The target was 7,8-dihydroneopterin aldolase from Alphaproteobacteria.

Target sequence: MKQKIFIENFKTFASIGVYEHEKKDKQEIIINLEIILKKNKNLILDKLNNVSDYGQFRKIILNVIDFTHYNLLETLCDEIVKKIIKIDSVKKVKIKITKPKAFKDCEVSVQFSNN

Starting antibody Fv, with heavy (HC) and light (LC) chains each numbered sequentially: VH: QVQLVQSGAEVKKPGSSVKVSCKASGGSLSYHTVGWVRQAPGQGLEWVGSVYPLAETANYARKFQGRVTITADKSSNIAYMELTSLRFEDTAVYYCARSLLYRNSDGRLRLSDALAVWGQGTTVTVSS VL: QSALTQPPSASGSPGQSVTISCTGTYNDPGLFDFLSWYQQHAGKVPKLMIFELDKRPSGVPDRFSGSKSGNTASLTVSGLQAEDEADYYCSSYLRKLRRYVFGGGTKLTVL

Co-folded model of the target and the binder:
Amino acid sequence: MKQKIFIENFKTFASIGVYEHEKKDKQEIIINLEIILKKNKNLILDKLNNVSDYGQFRKIILNVIDFTHYNLLETLCDEIVKKIIKIDSVKKVKIKITKPKAFKDCEVSVQFSNN
Amino acid sequence: QVQLVQSGAEVKKPGSSVKVSCKASGGSLSYHTVGWVRQAPGQGLEWVGSVYPLAETANYARKFQGRVTITADKSSNIAYMELTSLRFEDTAVYYCARSLLYRNSDGRLRLSDALAVWGQGTTVTVSS
Amino acid sequence: QSALTQPPSASGSPGQSVTISCTGTYNDPGLFDFLSWYQQHAGKVPKLMIFELDKRPSGVPDRFSGSKSGNTASLTVSGLQAEDEADYYCSSYLRKLRRYVFGGGTKLTVL
Repeated sequence: MKQKIFIENFKTFASIGVYEHEKKDKQEIIINLEIILKKNKNLILDKLNNVSDYGQFRKIILNVIDFTHYNLLETLCDEIVKKIIKIDSVKKVKIKITKPKAFKDCEVSVQFSNN
Repeated sequence: QVQLVQSGAEVKKPGSSVKVSCKASGGSLSYHTVGWVRQAPGQGLEWVGSVYPLAETANYARKFQGRVTITADKSSNIAYMELTSLRFEDTAVYYCARSLLYRNSDGRLRLSDALAVWGQGTTVTVSS
Repeated sequence: QSALTQPPSASGSPGQSVTISCTGTYNDPGLFDFLSWYQQHAGKVPKLMIFELDKRPSGVPDRFSGSKSGNTASLTVSGLQAEDEADYYCSSYLRKLRRYVFGGGTKLTVL
């Protein structure tokens, strides 16, 4: 039995890109995160600690985004996954980061999985 | 149209504390840096500190480190600055300000750290 | 000890151009990456006039311009008008430190 957590359509601003105009101001990104948890016996007990787990992942994403400028979306994806997979309850992580304004007629996304 | 409305004037004694609120309407504080800037009578602008509400991270000017706490309540769209161990030289108008959200020439939304939207200021007077 | 130094005053007559300087105390290569200019009329709140050295927010007249030469940023007010009489502050955001620094301010008088 697999328990999954999803963070869907998380919109924020990040410093991303190789061009000079991208290195100063932040631009909009959309983050979709899927986490597969290890088997959790505490699910039966319905404790408040299980609710706060979602906030932990969101906080990690924001701290990584705020840390530095990233030239590539792949690098940002990798740094987020590295931090989240270190959490004992986490089995697998999948992240997709979208630049919705990359082109006038389409969006550009990068997806990264560990395992 | 984003507006920042601050709490009212305060008269405090030396050694006490003050907590000033800054509520945004017409727009969110979430993605923005919220700065606190003070101005003593007849003096210039002085940065006190700032908070990034989404990440709950705060940074303070060295001279206020240990005496100031800056926070934000994302659900209520309110930022707070608390200054403790008040001294006579802390008498000033305290402003909150939100970072700039603008569209570039391509129409793309951009977020700058420049402080664009300012509250009306809160006068804090420290006297015995 | 401010990292940004401004002259305490500047003046000009209507229609002239006036330049207000903002000089780094040290040669800090990042000091002007996120430099802003603020206007403050007596008894009023500050208003952002220039950000990122030379960009104008919406609603700021194009007679306000920003520039840099070496270790000095400049605000130029062309076609000087009576309402331009105010205090002007430069400010830098130091991104690596996540800190703001303000210059001491310049009182602009319109003669």

All structures, and the effect of every change, were inferred from computational predictions rather than measured.

## Variant 1

Changing HC Y to R at position 52 and L to V at 101, with LC F to R at 34 and E to Y at 52, was predicted to impair binding. The original residues had rested against target D66, F13 and K24. No reliable pose emerged, but LC R34 may have repelled target K24.

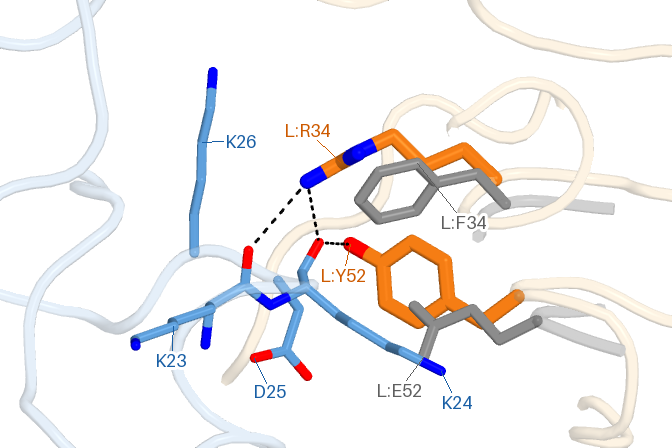
LC E to Y at 52 and F to R at 34 near target K24 and D25, with old side chains gray, new ones orange and target residues blue. Here and below, any dashes link polar atoms that lie close in one sampled model; the text counts only contacts that most of the models share.

## Variant 2

HC Y to F at position 102, R to T at 108 and R to Q at 110 were expected to hurt greatly. Phenylalanine lacks the hydroxyl available for HC Y102's hydrogen bond to target D25, and threonine might not reach the target K101 and A102 backbone as arginine had. The new geometry was uncertain.

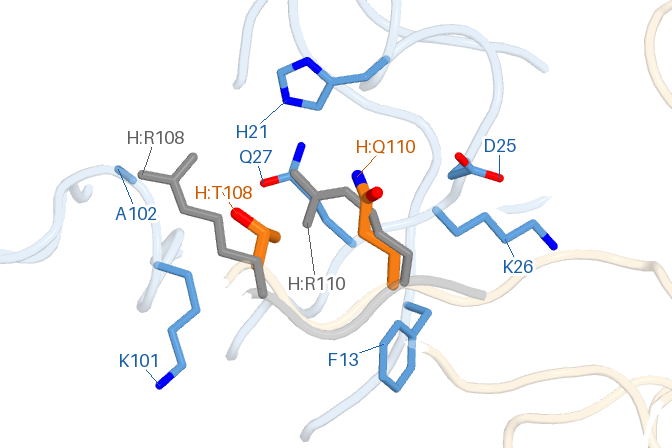
HC R to Q at 110 and R to T at 108, with target D25, Q27 and K101.

## Variant 3

This variant combined HC A to S at position 58 and R to P at 108 with LC G to E at 30 and D to L at 33, and was predicted to destabilize the complex. Of the replaced residues, only HC R108 had made substantial contact. Proline cannot donate its hydrogen bonds, although no dependable structure supported this explanation.

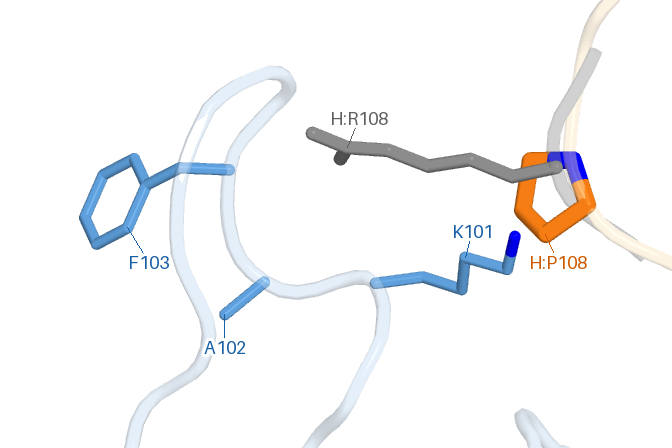
HC R to P at 108 beside target K101 and A102.

## Variant 4

HC Y to P at position 31 and L to E at 111, with LC D to E at 33 and R to Y at 98, were predicted to impair binding severely. Placement was unresolved. Plausible costs included HC packing against target F13 and the salt bridge from LC R98 to target D66.

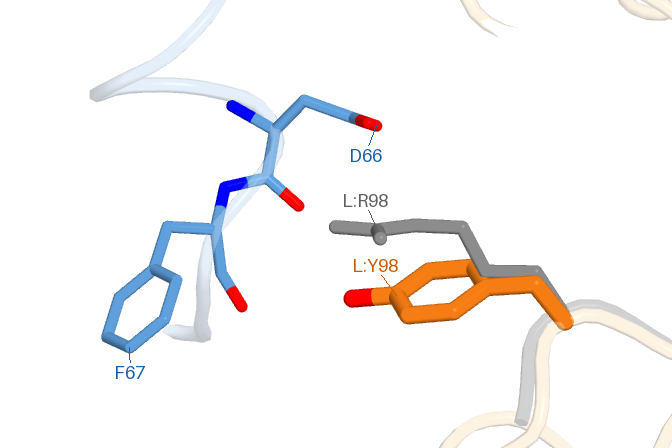
LC R to Y at 98 near target D66, overlaid on the incumbent's pose.

## Variant 5

Changing HC Y to R at position 31 and A to P at 55, plus LC E to R at 52 and K to T at 55, was expected to hurt. HC Y31 had covered target T12 and F13, and LC K55 had paired with target D25. Losing these may have outweighed removing an acid near that aspartate, though the new contacts could not be established.

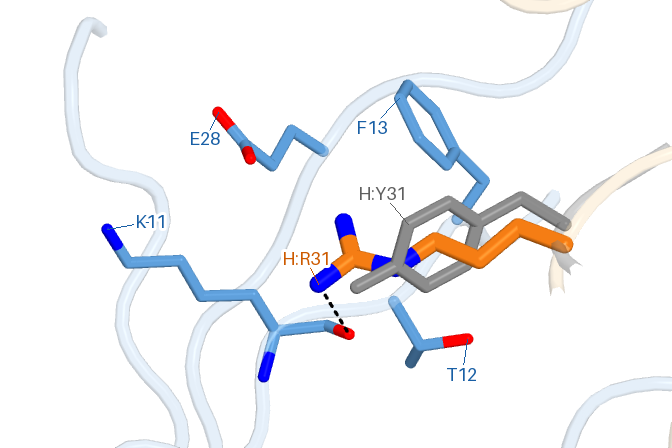
HC Y to R at 31 beside target K11, T12 and F13.

## Variant 6

With HC Y to R at position 102, and LC F to D at 34 and E to H at 52, the complex was predicted to be strongly destabilized. Although the new charges nominally complemented target D25 and K24, no convincing pose formed. Charge matching perhaps could not replace the aromatic packing against those residues.

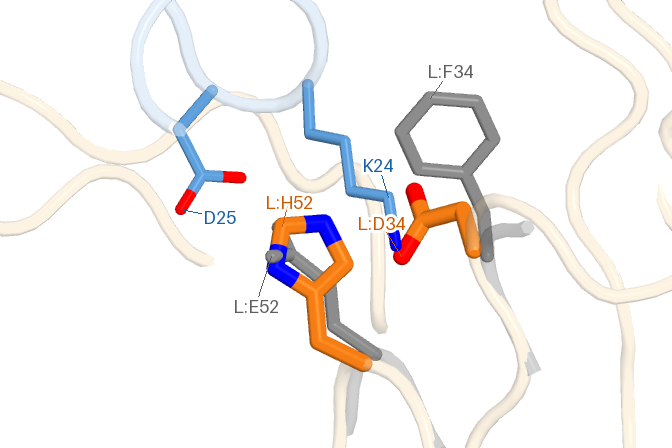
LC E to H at 52 and F to D at 34 near target K24 and D25, overlaid on the incumbent's pose.

## Variant 7

HC R to T at position 108 and R to S at 110, with LC D to E at 33, were predicted to impair binding. The arginines had reached target K101, A102, D25 and Q27. Shorter side chains probably covered less of this surface, but could not be placed reliably.

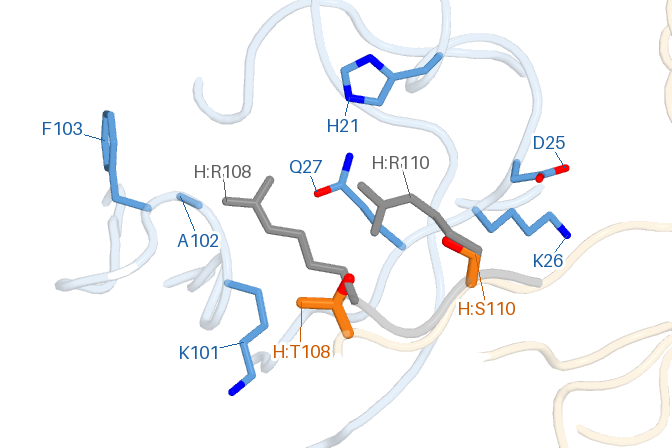
HC R to T at 108 and R to S at 110, with target D25, Q27 and K101.

## Variant 8

HC L to R at position 54, Y to W at 102 and R to D at 108, with LC D to L at 33, were predicted to improve binding, and this variant replaced the starting design as the incumbent. HC R54 kept contact with target L62, reached F10 and hydrogen-bonded to the K11 backbone, despite nearby target R58. Arginine's long stem and polar tip plausibly suited this mixed surface. HC W102 preserved the hydrogen bond and packing with target D25. HC D108 still met target K101 but lost the backbone bonds, while LC L33 only grazed target K24.

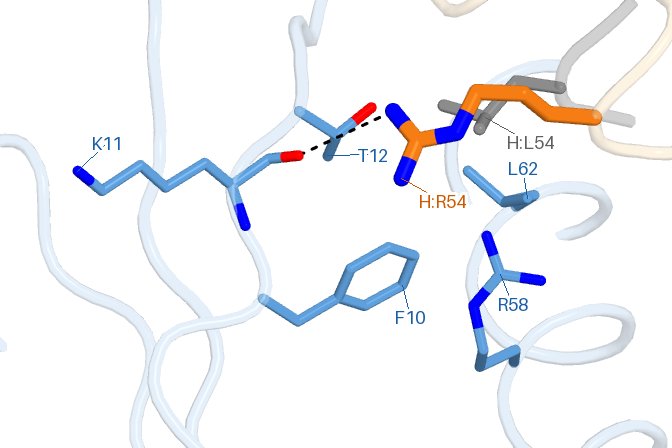
HC L to R at 54 among target F10, K11, R58 and L62.

## Variant 9

Changing HC W to K at position 102, with LC F to E at 34, E to L at 52 and R to V at 98, was expected to hurt badly. The binding mode was undetermined, but the changes removed the rings beside target K24 and D25, and valine could not form a salt bridge with target D66.

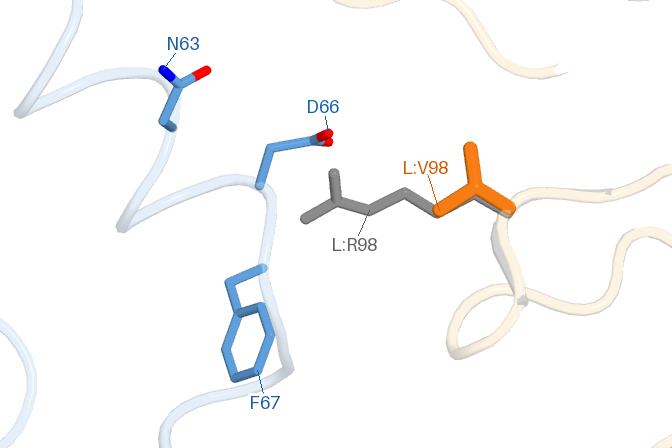
LC R to V at 98 near target D66, overlaid on the incumbent's pose.

## Variant 10

HC Y to Q at position 31, D to S at 106 and R to K at 110 were predicted to stabilize the complex and were carried forward. HC Q31 exchanged packing for hydrogen bonds to target T12 and the F13 backbone. Salt bridges to target K104, D25 and K59 disappeared, but target D66 gained a hydrogen bond from HC Y52 and a salt bridge from HC R54, which may have compensated.

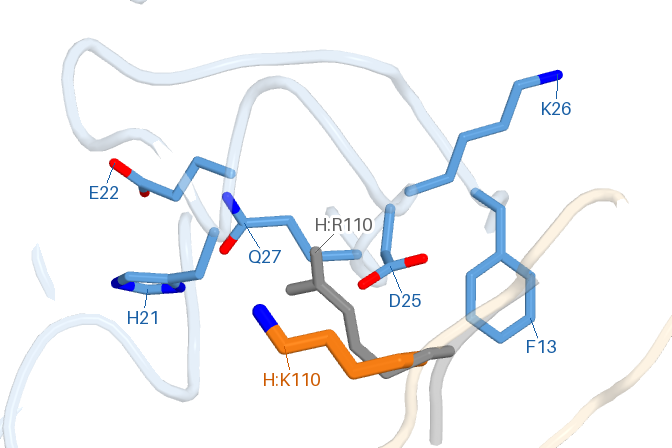
HC R to K at 110 near target H21, D25 and Q27.

## Variant 11

For HC Y to N at position 52, L to S at 109 and L to V at 111, the prediction was sharply impaired binding. Their hydrogen bonds and contact with target F13 survived, but HC N52 no longer packed against target D66, nor HC V111 against target K26. Side-chain bulk therefore appeared to matter.

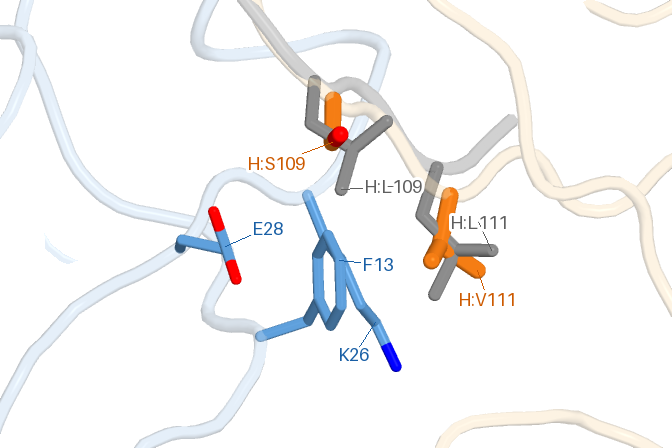
HC L to V at 111 and L to S at 109 beside target F13 and K26.

## Variant 12

HC D to M at position 108, L to W at 111 and S to Y at 112, with LC R to Q at 95, were predicted to destabilize the complex greatly. No trustworthy arrangement resulted. The larger rings may have crowded target F13 and D25, and glutamine may have missed arginine's bonds to the target K23 and K24 backbone.

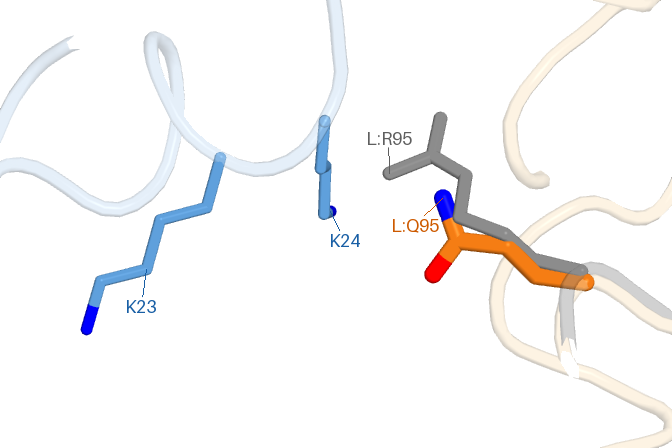
LC R to Q at 95 near target K23 and K24, overlaid on the incumbent's pose.

## Variant 13

Together, HC R to N at position 54 and L to Q at 111, and LC F to H at 34 and E to A at 52, were expected to hurt. The pose shifted. HC N54 retained target L62 but lost the polar links to T12, F13 and D66, while HC Q111 stopped packing against target K26 and LC A52 scarcely reached target K24.

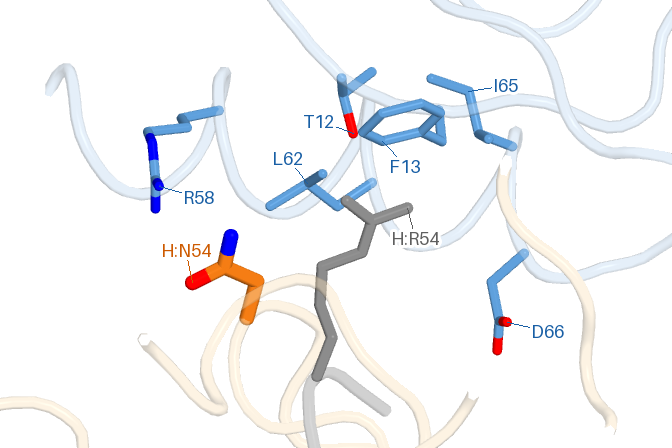
HC R to N at 54 among target T12, L62 and D66.

## Variant 14

Reverting HC Q to Y at position 31 and R to L at 54, alongside HC W to R at 102 and LC F to V at 34, was predicted to impair binding. HC Y31 regained its packing, but HC L54 met only target L62, and LC V34 merely brushed target K24. A salt bridge from HC R102 to target D25 apparently did not compensate.

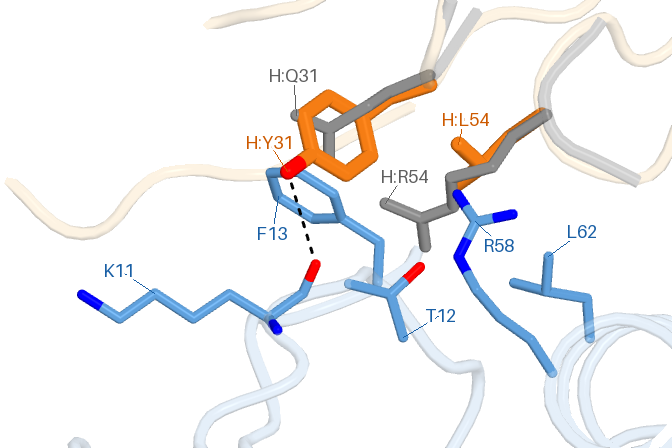
HC R to L at 54 and Q to Y at 31 near target T12, F13 and L62, with the incumbent overlaid on the new pose.

## Variant 15

HC L to F at position 101, S to D at 106 and K to R at 110, with LC F to V at 34, were expected to help, giving a new incumbent. HC D106 and R110 recovered salt bridges to target K104 and D25 respectively, and the arginine again bonded to the target H21 and D25 backbone, although HC Q31 lost its hydrogen bonds. Since variant 10 had advanced with the opposite changes at 106 and 110, the gain might instead reflect HC F101 against target F13, or LC V34 against target K24.

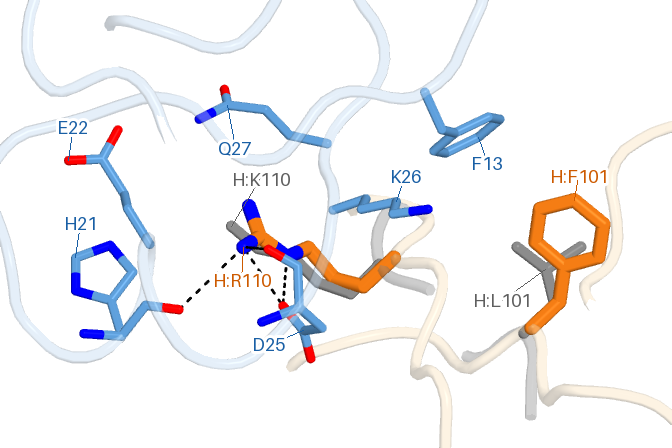
HC K to R at 110 and L to F at 101, with target F13, H21 and D25.

## Variant 16

HC D to S at position 108, R to Y at 110 and S to E at 112, with LC V to I at 34, were predicted to destabilize the complex severely. The pose was doubtful, but tyrosine could not keep the salt bridge to target D25, which HC E112 may also have repelled.

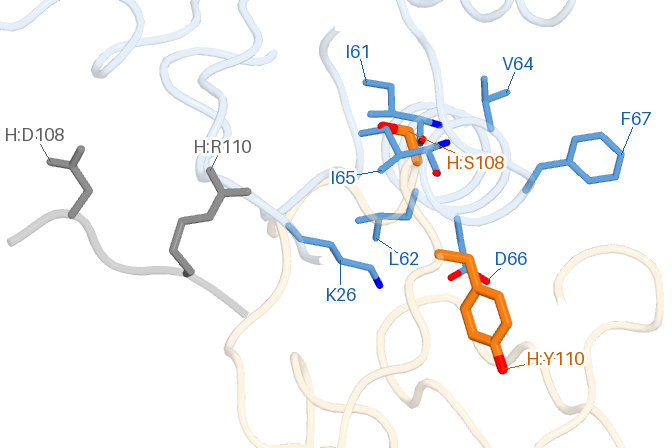
HC R to Y at 110 and D to S at 108, overlaid on the incumbent's pose, with target K26, L62 and D66.

## Variant 17

Changing HC R to L at position 54, F to L at 101 and W to R at 102 was predicted to impair binding. HC L54 forfeited the hydrogen bonds to target K11 and T12, while HC L101 still met target F13. HC R102 traded packing and a hydrogen bond for a salt bridge with target D25, with an outcome resembling variant 14.

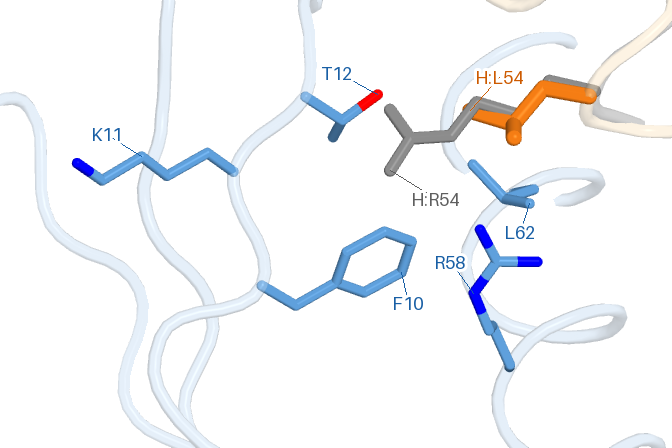
HC R to L at 54 near target K11, T12 and L62.

## What the predictions favored

Variant 15 was the best overall, with a confidently modelled interface and far better predicted binding than the start. It carried HC Q31, R54, F101, W102 and D108, and LC L33 and V34.

Final sequence: VH: QVQLVQSGAEVKKPGSSVKVSCKASGGSLSQHTVGWVRQAPGQGLEWVGSVYPRAETANYARKFQGRVTITADKSSNIAYMELTSLRFEDTAVYYCARSLFWRNSDGDLRLSDALAVWGQGTTVTVSS VL: QSALTQPPSASGSPGQSVTISCTGTYNDPGLFLVLSWYQQHAGKVPKLMIFELDKRPSGVPDRFSGSKSGNTASLTVSGLQAEDEADYYCSSYLRKLRRYVFGGGTKLTVL

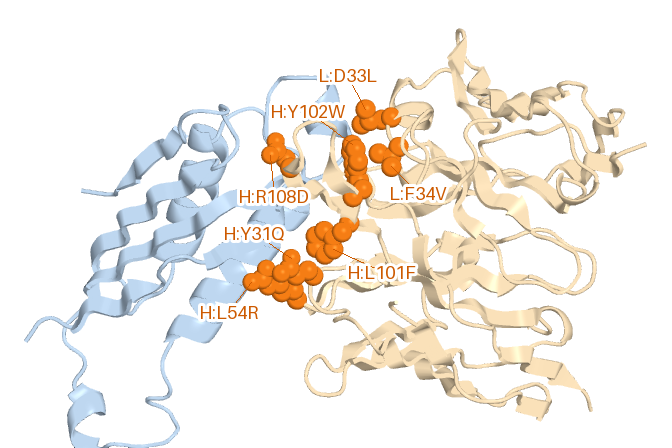
The final complex, with the target pale blue, the binder pale orange and side chains differing from the start as orange spheres.

Because changes always came in groups, individual preferences remained inferences. The predictions favored substantial hydrophobic side chains at HC 101, 109 and 111 around target F13, with leucine at 111 also covering target K26. Target D25 was best served by an aromatic hydrogen-bond donor at HC 102 and a long cation at HC 110. Arginine was favored at HC 54 between target T12 and L62, at LC 95 along the target K23 and K24 backbone, and at LC 98, which flanked target D66 together with HC Y52. Nonpolar residues at LC 33 and 34 suited the stem of target K24. The predictions argued against shrinking the HC leucines, crowding HC 111 and 112, removing the positive charge at HC 110 or LC 98, and placing charges at HC 102 or LC 34, even apparently complementary ones.